# Tuning a helical minibinder, side chain by side chain

The starting design is a 64-residue minibinder that rests its first and third helices against its target, an alpha-1,3-mannosyl-glycoprotein 4-beta-N-acetylglucosaminyltransferase B-like protein from Amniota. Every structure and binding outcome here comes from computation, and none from an assay.

Target sequence, possibly a single domain: MLHKPHVNPPAKVTTSLRIFQDYTLEKVYEGIDCFWAFSPVAGDYILFTFSQPLKAEGYLFRSGNMEHPGDKLYNTTVEVLPAVETELLKDAIGQGDKVNYQTTKDGYLKIGTFDNGIAEDIISPSVGKIQAIRLSIHSNSSVWALLSEIFIKTS

Starting binder: MVKIIFDMIIGIGHTVKDPEIVKIKFAPVRELVKIYKVLEPEHKKEYEKQEKQIDQIEEYIAER

A model of the two together, with the target as the first chain:
């Protein structure tokens, strides 16, 4: 029963990856099937943009599956875009006791990375609400890319 | 036969990098698809999808 009743928060899913046939991001986001794409290149991404800013407590992204265990994501970071009102609130408080996530040039926080095909962690409460989650791919891969599970835990 | 042919298609797509070699490797697989569309008409739609899968893989490799 774990994860079977879970519904990921409403999101628009977009990617620069070249999708194989009808193995779309929407399918893996809804838990219906896997996402499957041709080999990534550096600069490729997968982006989940939420319809409303939300507080996410954690995440799990699993790449590869039993049939295609080598179709993993490599050198890929999990990044979150803080909601604008959260950034303004942090400034108004005037105290910054938070996890030191690295910030990208376009304002994302690097909150994790794929290791052996899996990216899974809690998200520090200091992040607050987020507008988006991005999987950023930093190197070319010789293998195709398959996502088998997406789980975004919200409060 | 649908699964056996699918596994051939994916195996070739994962291993072959050269556009001319991929066409050579897919030639006999395309022939099997043509044969089994007749021999297994109950799976005709699956075999038609496999022709498109082969087309897309060849296109991807040629454009790389």
């Amino acid at each position: 029963m774990l994860h079977k009743p879970h519904v990921n928060p409403p999101a628009k899913v977009t990617t620069s990856l070249r999708i194989f046939q009808d193995y779309t991001l929407e399918k893996v986001y809804e838990g219906i099937d896997c996402f499957w794409a041709f080999s990534p290149v550096a600069g490729d991404y997968i982006l989940f943009t939420f319809s409303q800013p939300l507080k996410a407590e954690g995440y799990l992204f699993r790449s590869g599956n039993m049939e295609h265990p080598g179709d993993k994501l490599y050198n890929t970071t999990v990044e979150v875009l803080p909601a604008v009102e959260t950034e303004l609130l942090k400034d108004a408080i005037g105290q910054g006791d938070k996890v030191n996530y690295q910030t990208t040039k376009d304002g994302y926080l690097k909150i994790g990375t794929f290791d052996n095909g899996i990216a899974e962690d809690i998200i520090s409460p200091s992040v607050g609400k987020i507008q988006a989650i991005r999987l950023s791919i930093h190197s070319n891969s010789s293998v195709w890319a398959l996502l088998s599970e997406i789980f975004i835990k919200t409060s | 036969m649908v699964k056996i042919i699918f596994d051939m298609i994916i195996g070739i797509g994962h291993t072959v990098k050269d556009p001319e070699i991929v066409k050579i490797k897919f030639a006999p697989v395309r022939e099997l698809v043509k044969i089994y569309k007749v021999l297994e008409p109950e799976h005709k739609k699956e075999y038609e999808k496999q022709e498109k899968q082969i087309d897309q893989i060849e296109e991807y490799i040629a454009e790389r």

The site is mostly loops, with target Trp36 contributed by a strand. Binder helix 1 lies against target Trp36, Phe20, Asp71 and Trp144, while helix 3 follows the target loop from Arg18 to Asp22 and covers Phe38. Each trial mutates the binder and is compared with the working design, the best one so far.

## 1. Tyr60→Trp and Glu63→Asp

What happens with a larger ring and a shorter acid on helix 3? Tyr60 packs against target Arg18 and Phe38 and hydrogen-bonds to the backbone of Ser39, while Glu63 forms a salt bridge with Arg18.

Predicted binding is essentially unchanged, and neither mutation is kept. Trp60 gives up the hydrogen bond but adds packing against target Ser39 and Trp144, perhaps an even trade. Asp63 preserves the salt bridge.

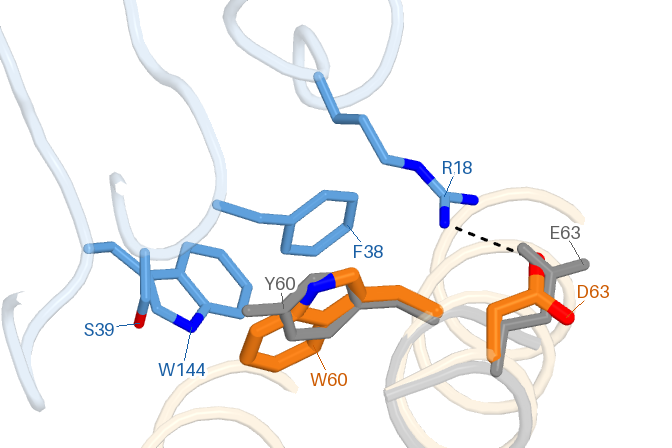
Tyr60→Trp and Glu63→Asp beside target Arg18, Phe38, Ser39 and Trp144, with old side chains gray, new ones orange and target residues blue. Each close-up shows one of several predicted models, with close polar atoms joined by dashes; the discussion ignores those that don't recur across predictions.

## 2. Lys49→Ala

How much does a charge pair matter? Lys49, on helix 3, forms a salt bridge with target Asp22.

The calculation shows no real preference, so lysine stays. Ala49 only grazes target Gln21, and a hydrogen bond to that residue passes from binder Gln56 to Gln53. The salt bridge seems dispensable, as often happens when water competes for both charges.

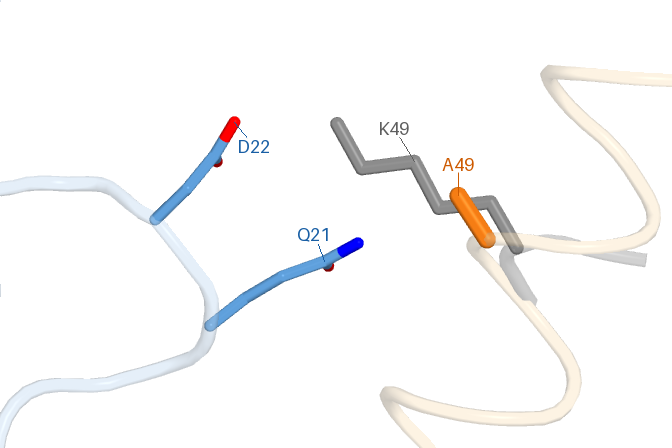
Lys49→Ala near target Gln21 and Asp22.

## 3. Ile10→Tyr and Lys49→His

How do rings fare at these two positions? Ile10, on helix 1, packs against target Phe20 and Trp36, and Lys49 pairs with Asp22.

Predicted binding is reduced, and the pair is dropped. The variant has no reliably placed complex to inspect. Tyrosine may crowd the target's aromatic rings, though His49 could also be responsible.

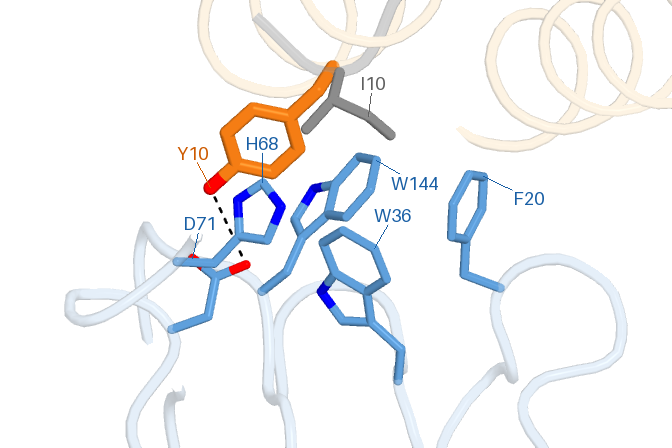
Ile10→Tyr among target Phe20, Trp36, His68, Asp71 and Trp144.

## 4. His14→Leu

Does a purely hydrophobic side chain suit position 14 on helix 1? His14 hydrogen-bonds to target Asp71 and packs against both it and Trp144.

The mutation is disfavored by the calculation and discarded, with the binder's placement left uncertain. Leucine cannot donate a side-chain hydrogen bond, so it plausibly leaves the carboxylate of target Asp71 without a partner.

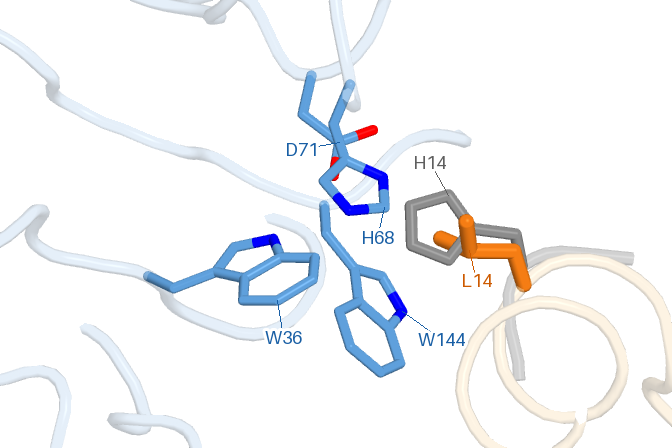
His14→Leu near target Trp36, His68, Asp71 and Trp144.

## 5. Ile10→Val and Glu59→Arg

What follows from trimming one side chain and reversing another's charge? Ile10 contacts target Phe20 and Trp36, whereas Glu59, on helix 3, just brushes Arg18.

Predicted binding stays about level, and the working design stands. Val10 keeps target Trp36 but loses Phe20, and Arg59 finds no lasting partner. At target Gln21, binder Lys49 gains packing and Gln56 loses a hydrogen bond. Valine's similar branched, nonpolar shape may be enough here.

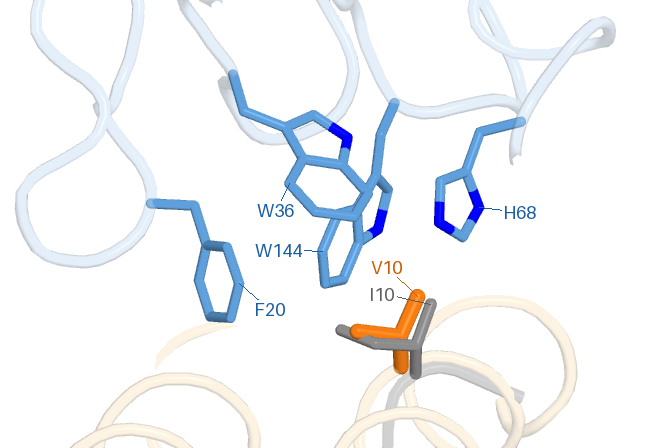
Ile10→Val with target Phe20, Trp36, His68 and Trp144.

## 6. Ile10→Asn and Lys49→His

What about an amide at position 10, alongside histidine at 49? Ile10 lies against target Phe20 and Trp36, and Lys49 bridges to Asp22.

Predicted binding is sharply reduced, no dependable pose emerges, and both mutations are rejected. Trial 3 also carried His49, so the steeper fall suggests that asparagine suits this aromatic patch even less than tyrosine. Burying an amide is costly unless it finds hydrogen-bond partners.

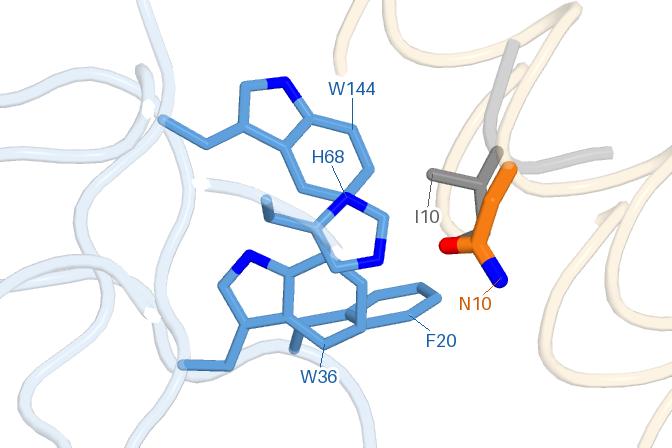
Ile10→Asn facing target Phe20, Trp36, His68 and Trp144.

## 7. His14→Phe and Tyr60→Gln

Can one helix gain a nonpolar ring while the other gives up a ring? His14 contacts target Asp71 and Trp144, and Tyr60 meets Arg18, Phe38 and the Ser39 backbone.

The calculation disfavors the pair, which is set aside without a trustworthy pose. Phenylalanine, like leucine, offers target Asp71 no hydrogen bond, and glutamine has less surface to lay over Phe38. Either could explain the loss.

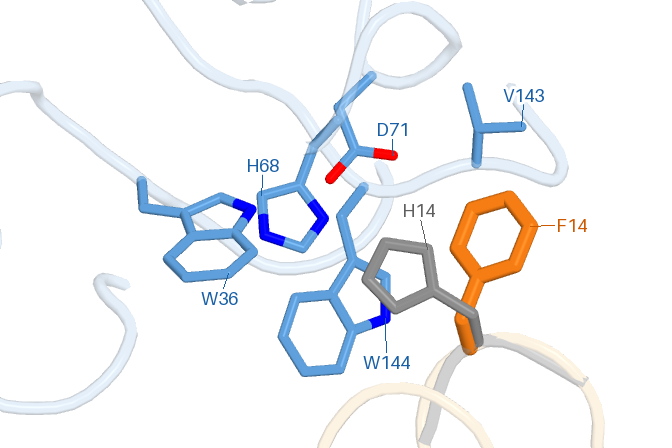
His14→Phe laid onto the earlier design's pose, near target Trp36, His68, Asp71 and Trp144.

## 8. His14→Lys and Glu63→Asp

How does a flexible positive side chain at 14 combine with a shorter acid at 63? His14 hydrogen-bonds to target Asp71 and leans on Trp144, while Glu63 pairs with Arg18.

Predicted binding is improved, and both mutations enter the working design. Lys14 forms a salt bridge with target Asp71, hydrogen-bonds to His68 and still packs against Trp144. Asp63 holds on to Arg18. Lysine's charged tip and hydrocarbon stem seem suited to an acid beside a ring, but this trial cannot assign the gain to either mutation.

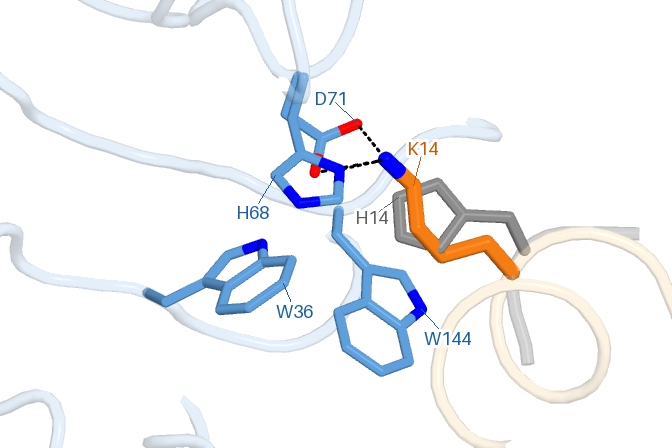
His14→Lys with target Trp36, His68, Asp71 and Trp144.

## 9. Gly11→Tyr

What does a large ring do where there was no side chain? Gly11, on helix 1, has no persistent contact with the target.

The mutation is strongly disfavored by the calculation, and glycine remains. The complex can no longer be placed with confidence. No lost contact explains this, though tyrosine might disturb the packing of the binder's own helices.

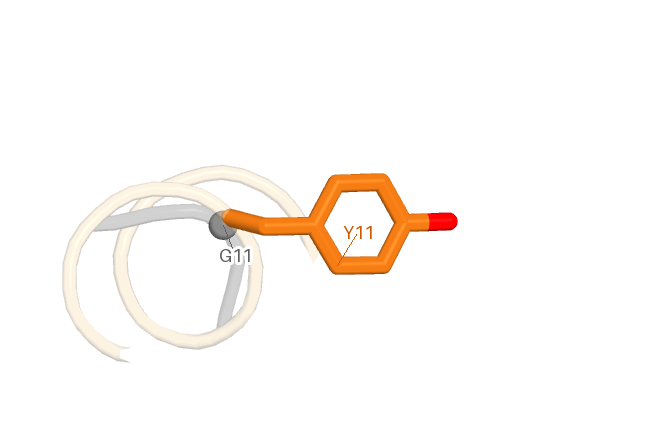
Gly11→Tyr, with no target residue close enough to draw.

## 10. Gln53→Ala

What happens when an interface side chain shrinks to a methyl group? Gln53, on helix 3, packs against target Phe20 and Gln21.

Predicted binding is greatly improved, and Ala53 is carried forward. Alanine still touches both target residues. Binder Phe6 now reaches target Phe20, and Lys49 gains packing and a backbone hydrogen bond with Gln21. Binder Gln56 loses a hydrogen bond to Gln21 but keeps its grip on the loop's backbone. The smaller residue probably lets the helices settle closer, and alanine's taste for helices may help.

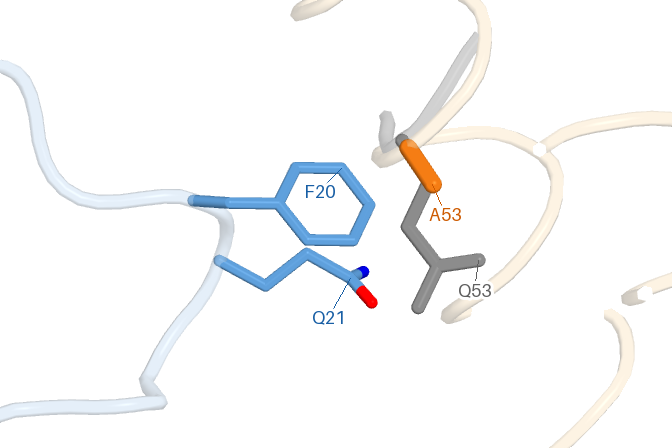
Gln53→Ala against target Phe20 and Gln21.

## 11. Ala53→Met

How does a long nonpolar side chain compare at the same spot? Ala53 sits against target Phe20 and Gln21.

Predicted binding is much reduced, so alanine stays. Met53 touches the same residues, but the contacts that binder Phe6 and Lys49 gained in trial 10 vanish. Hydrogen bonds to target Gln21 from binder Gln56 and the Lys52 backbone do not make up the loss. Since glutamine and methionine both trail alanine, size appears to matter more than polarity.

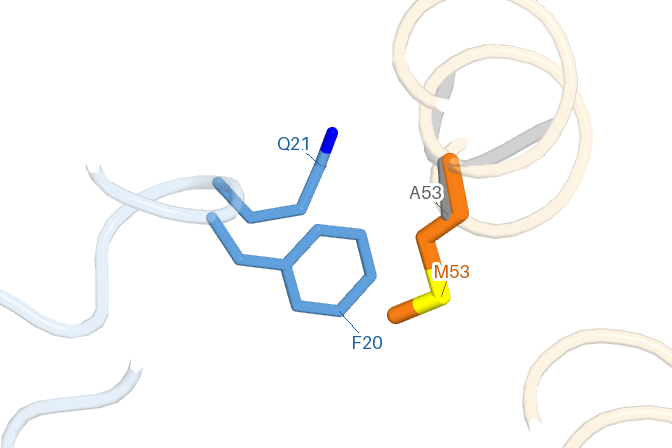
Ala53→Met against target Phe20 and Gln21.

## 12. Val22→Ala and Gln50→Asn

Do residues outside the contact surface matter? Neither binder Val22, on helix 2, nor Gln50, on helix 3, touches the target consistently.

The pair is favored by the calculation and joins the working design. The new residues make no regular target contact either, so the interface does not explain the gain. An effect on the binder's own fold is possible, from either mutation or both.

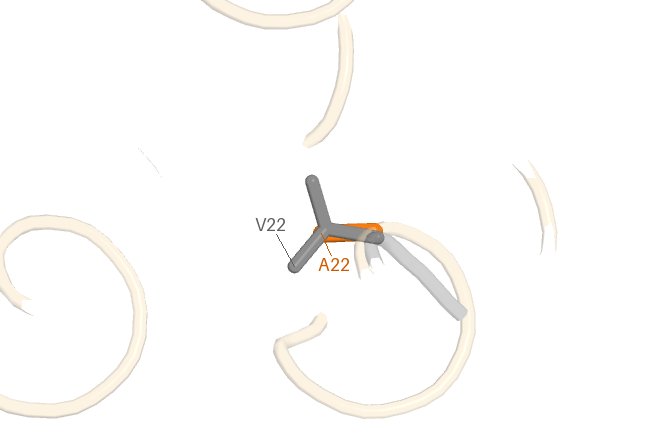
Val22→Ala in the binder, with no target residue near enough to show.

## 13. Lys14→His and Ala53→Gln

What if two positions return to their starting residues? Lys14 engages target His68, Asp71 and Trp144, and Ala53 touches Phe20 and Gln21.

Predicted binding is reduced by a wide margin, and the reversal is not adopted. The pose becomes uncertain. Renewed bulk at 53 would fit trials 10 and 11, though this pair alone cannot separate the two effects.

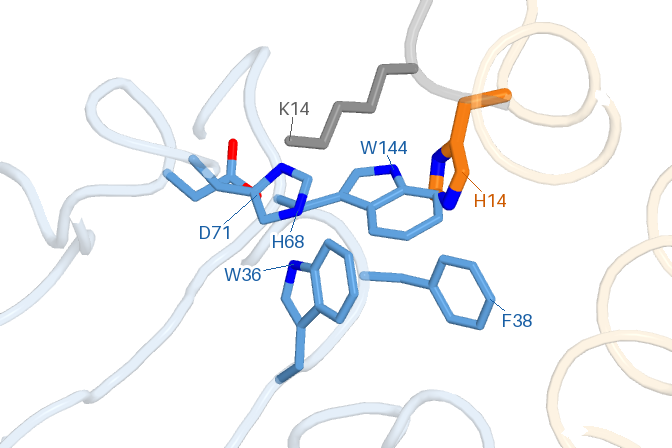
Lys14→His laid onto the earlier design's pose, near target His68, Asp71 and Trp144.

## 14. Lys14→His

What does histidine do on its own? Lys14 makes a salt bridge with target Asp71, hydrogen-bonds to His68 and rests on Trp144.

Predicted binding is about unchanged, and lysine is retained. His14 hydrogen-bonds to target Asp71 and packs against it and Trp144, while binder Lys3 gains a salt bridge with target Glu67. Either hydrogen-bond donor seems adequate at 14. This points to Gln53 as the main cause of the loss in trial 13, and cautions against crediting lysine alone for trial 8.

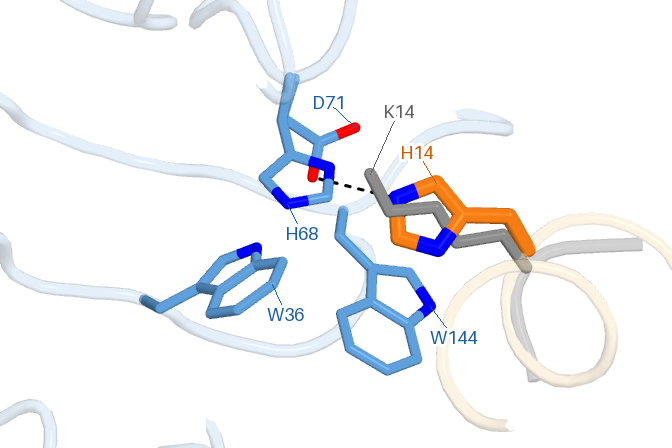
Lys14→His alone, with target Trp36, His68, Asp71 and Trp144.

## 15. Ala53→Pro and Gln56→Glu

How does helix 3 respond to a proline and an acid? Ala53 contacts target Phe20 and Gln21. Gln56 hydrogen-bonds to the backbone of target Ile19 and Gln21 and packs against Phe20 and Phe38.

The calculation strongly disfavors the pair, yielding no credible pose, and neither mutation is kept. Proline may kink the helix, and glutamate lacks the amide with which glutamine can donate to a backbone carbonyl. Their shares of the loss are unknown.

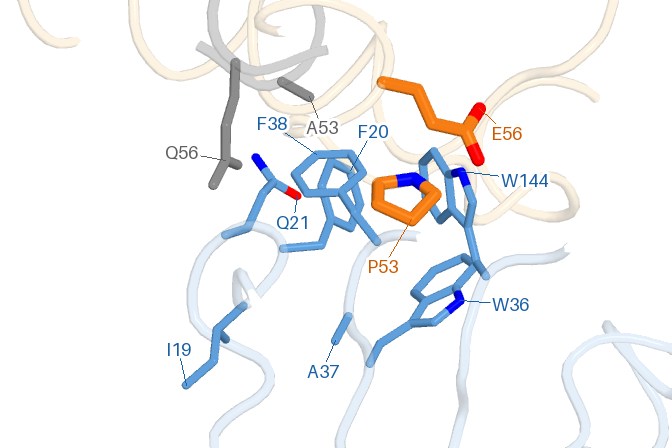
Ala53→Pro and Gln56→Glu laid onto the earlier design's pose, near target Ile19, Phe20, Gln21 and Phe38.

## 16. Gln56→Ile and Ile57→Leu

What comes of two neighboring aliphatic replacements on helix 3? Gln56 holds the backbone of target Ile19 and Gln21, and Ile57 packs among Phe20, Phe38 and Trp144.

Predicted binding is heavily reduced, with no settled pose, and the pair is discarded. Isoleucine cannot make glutamine's side-chain hydrogen bonds, a likely cost, but leucine's different branching may also fit the aromatic cluster poorly.

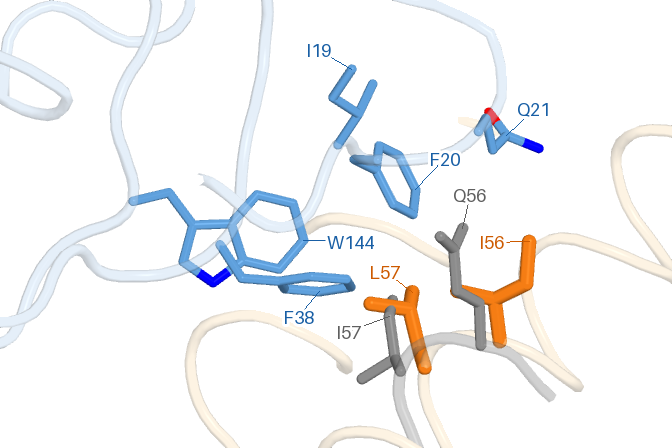
Gln56→Ile and Ile57→Leu with target Ile19, Phe20, Gln21, Phe38 and Trp144.

## The resulting design

The best design is the one reached in trial 12, carrying His14→Lys, Val22→Ala, Gln50→Asn, Gln53→Ala and Glu63→Asp. Its predicted binding is greatly improved over the start, and its interface is modelled with confidence.

Final binder: MVKIIFDMIIGIGKTVKDPEIAKIKFAPVRELVKIYKVLEPEHKKEYEKNEKAIDQIEEYIADR

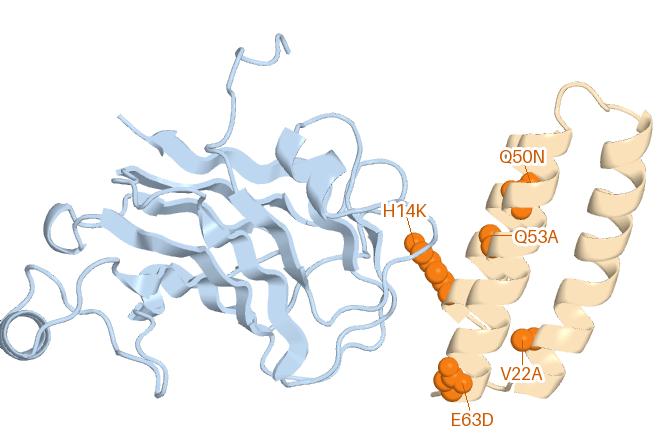
The whole final complex, with the target pale blue, the binder pale orange and side chains that differ from the start as orange spheres.

## What this target wants

The predictions favor a close nonpolar fit over target Phe20, Trp36, Phe38 and Trp144, supplied by binder Phe6, Ile10, Ile57 and Tyr60. Valine at 10 and tryptophan at 60 appear tolerated, each tested alongside another mutation. The clearest preference is for a small residue at binder position 53, where alanine far outperforms glutamine and methionine against target Phe20 and Gln21.

Around this core, the calculation favors lysine or histidine at binder position 14, facing target Asp71, and designs that keep Gln56 bonded to the target loop's backbone. Either acid at binder position 63 pairs with target Arg18, while the salt bridge from binder Lys49 seems optional.

The predictions argue against bulk at binder positions 11 and 53 and against a purely hydrophobic residue at 14. With less certainty, because these mutations come in pairs, they also discourage tyrosine or asparagine at 10, histidine at 49, proline at 53, glutamate or isoleucine at 56, leucine at 57 and glutamine at 60.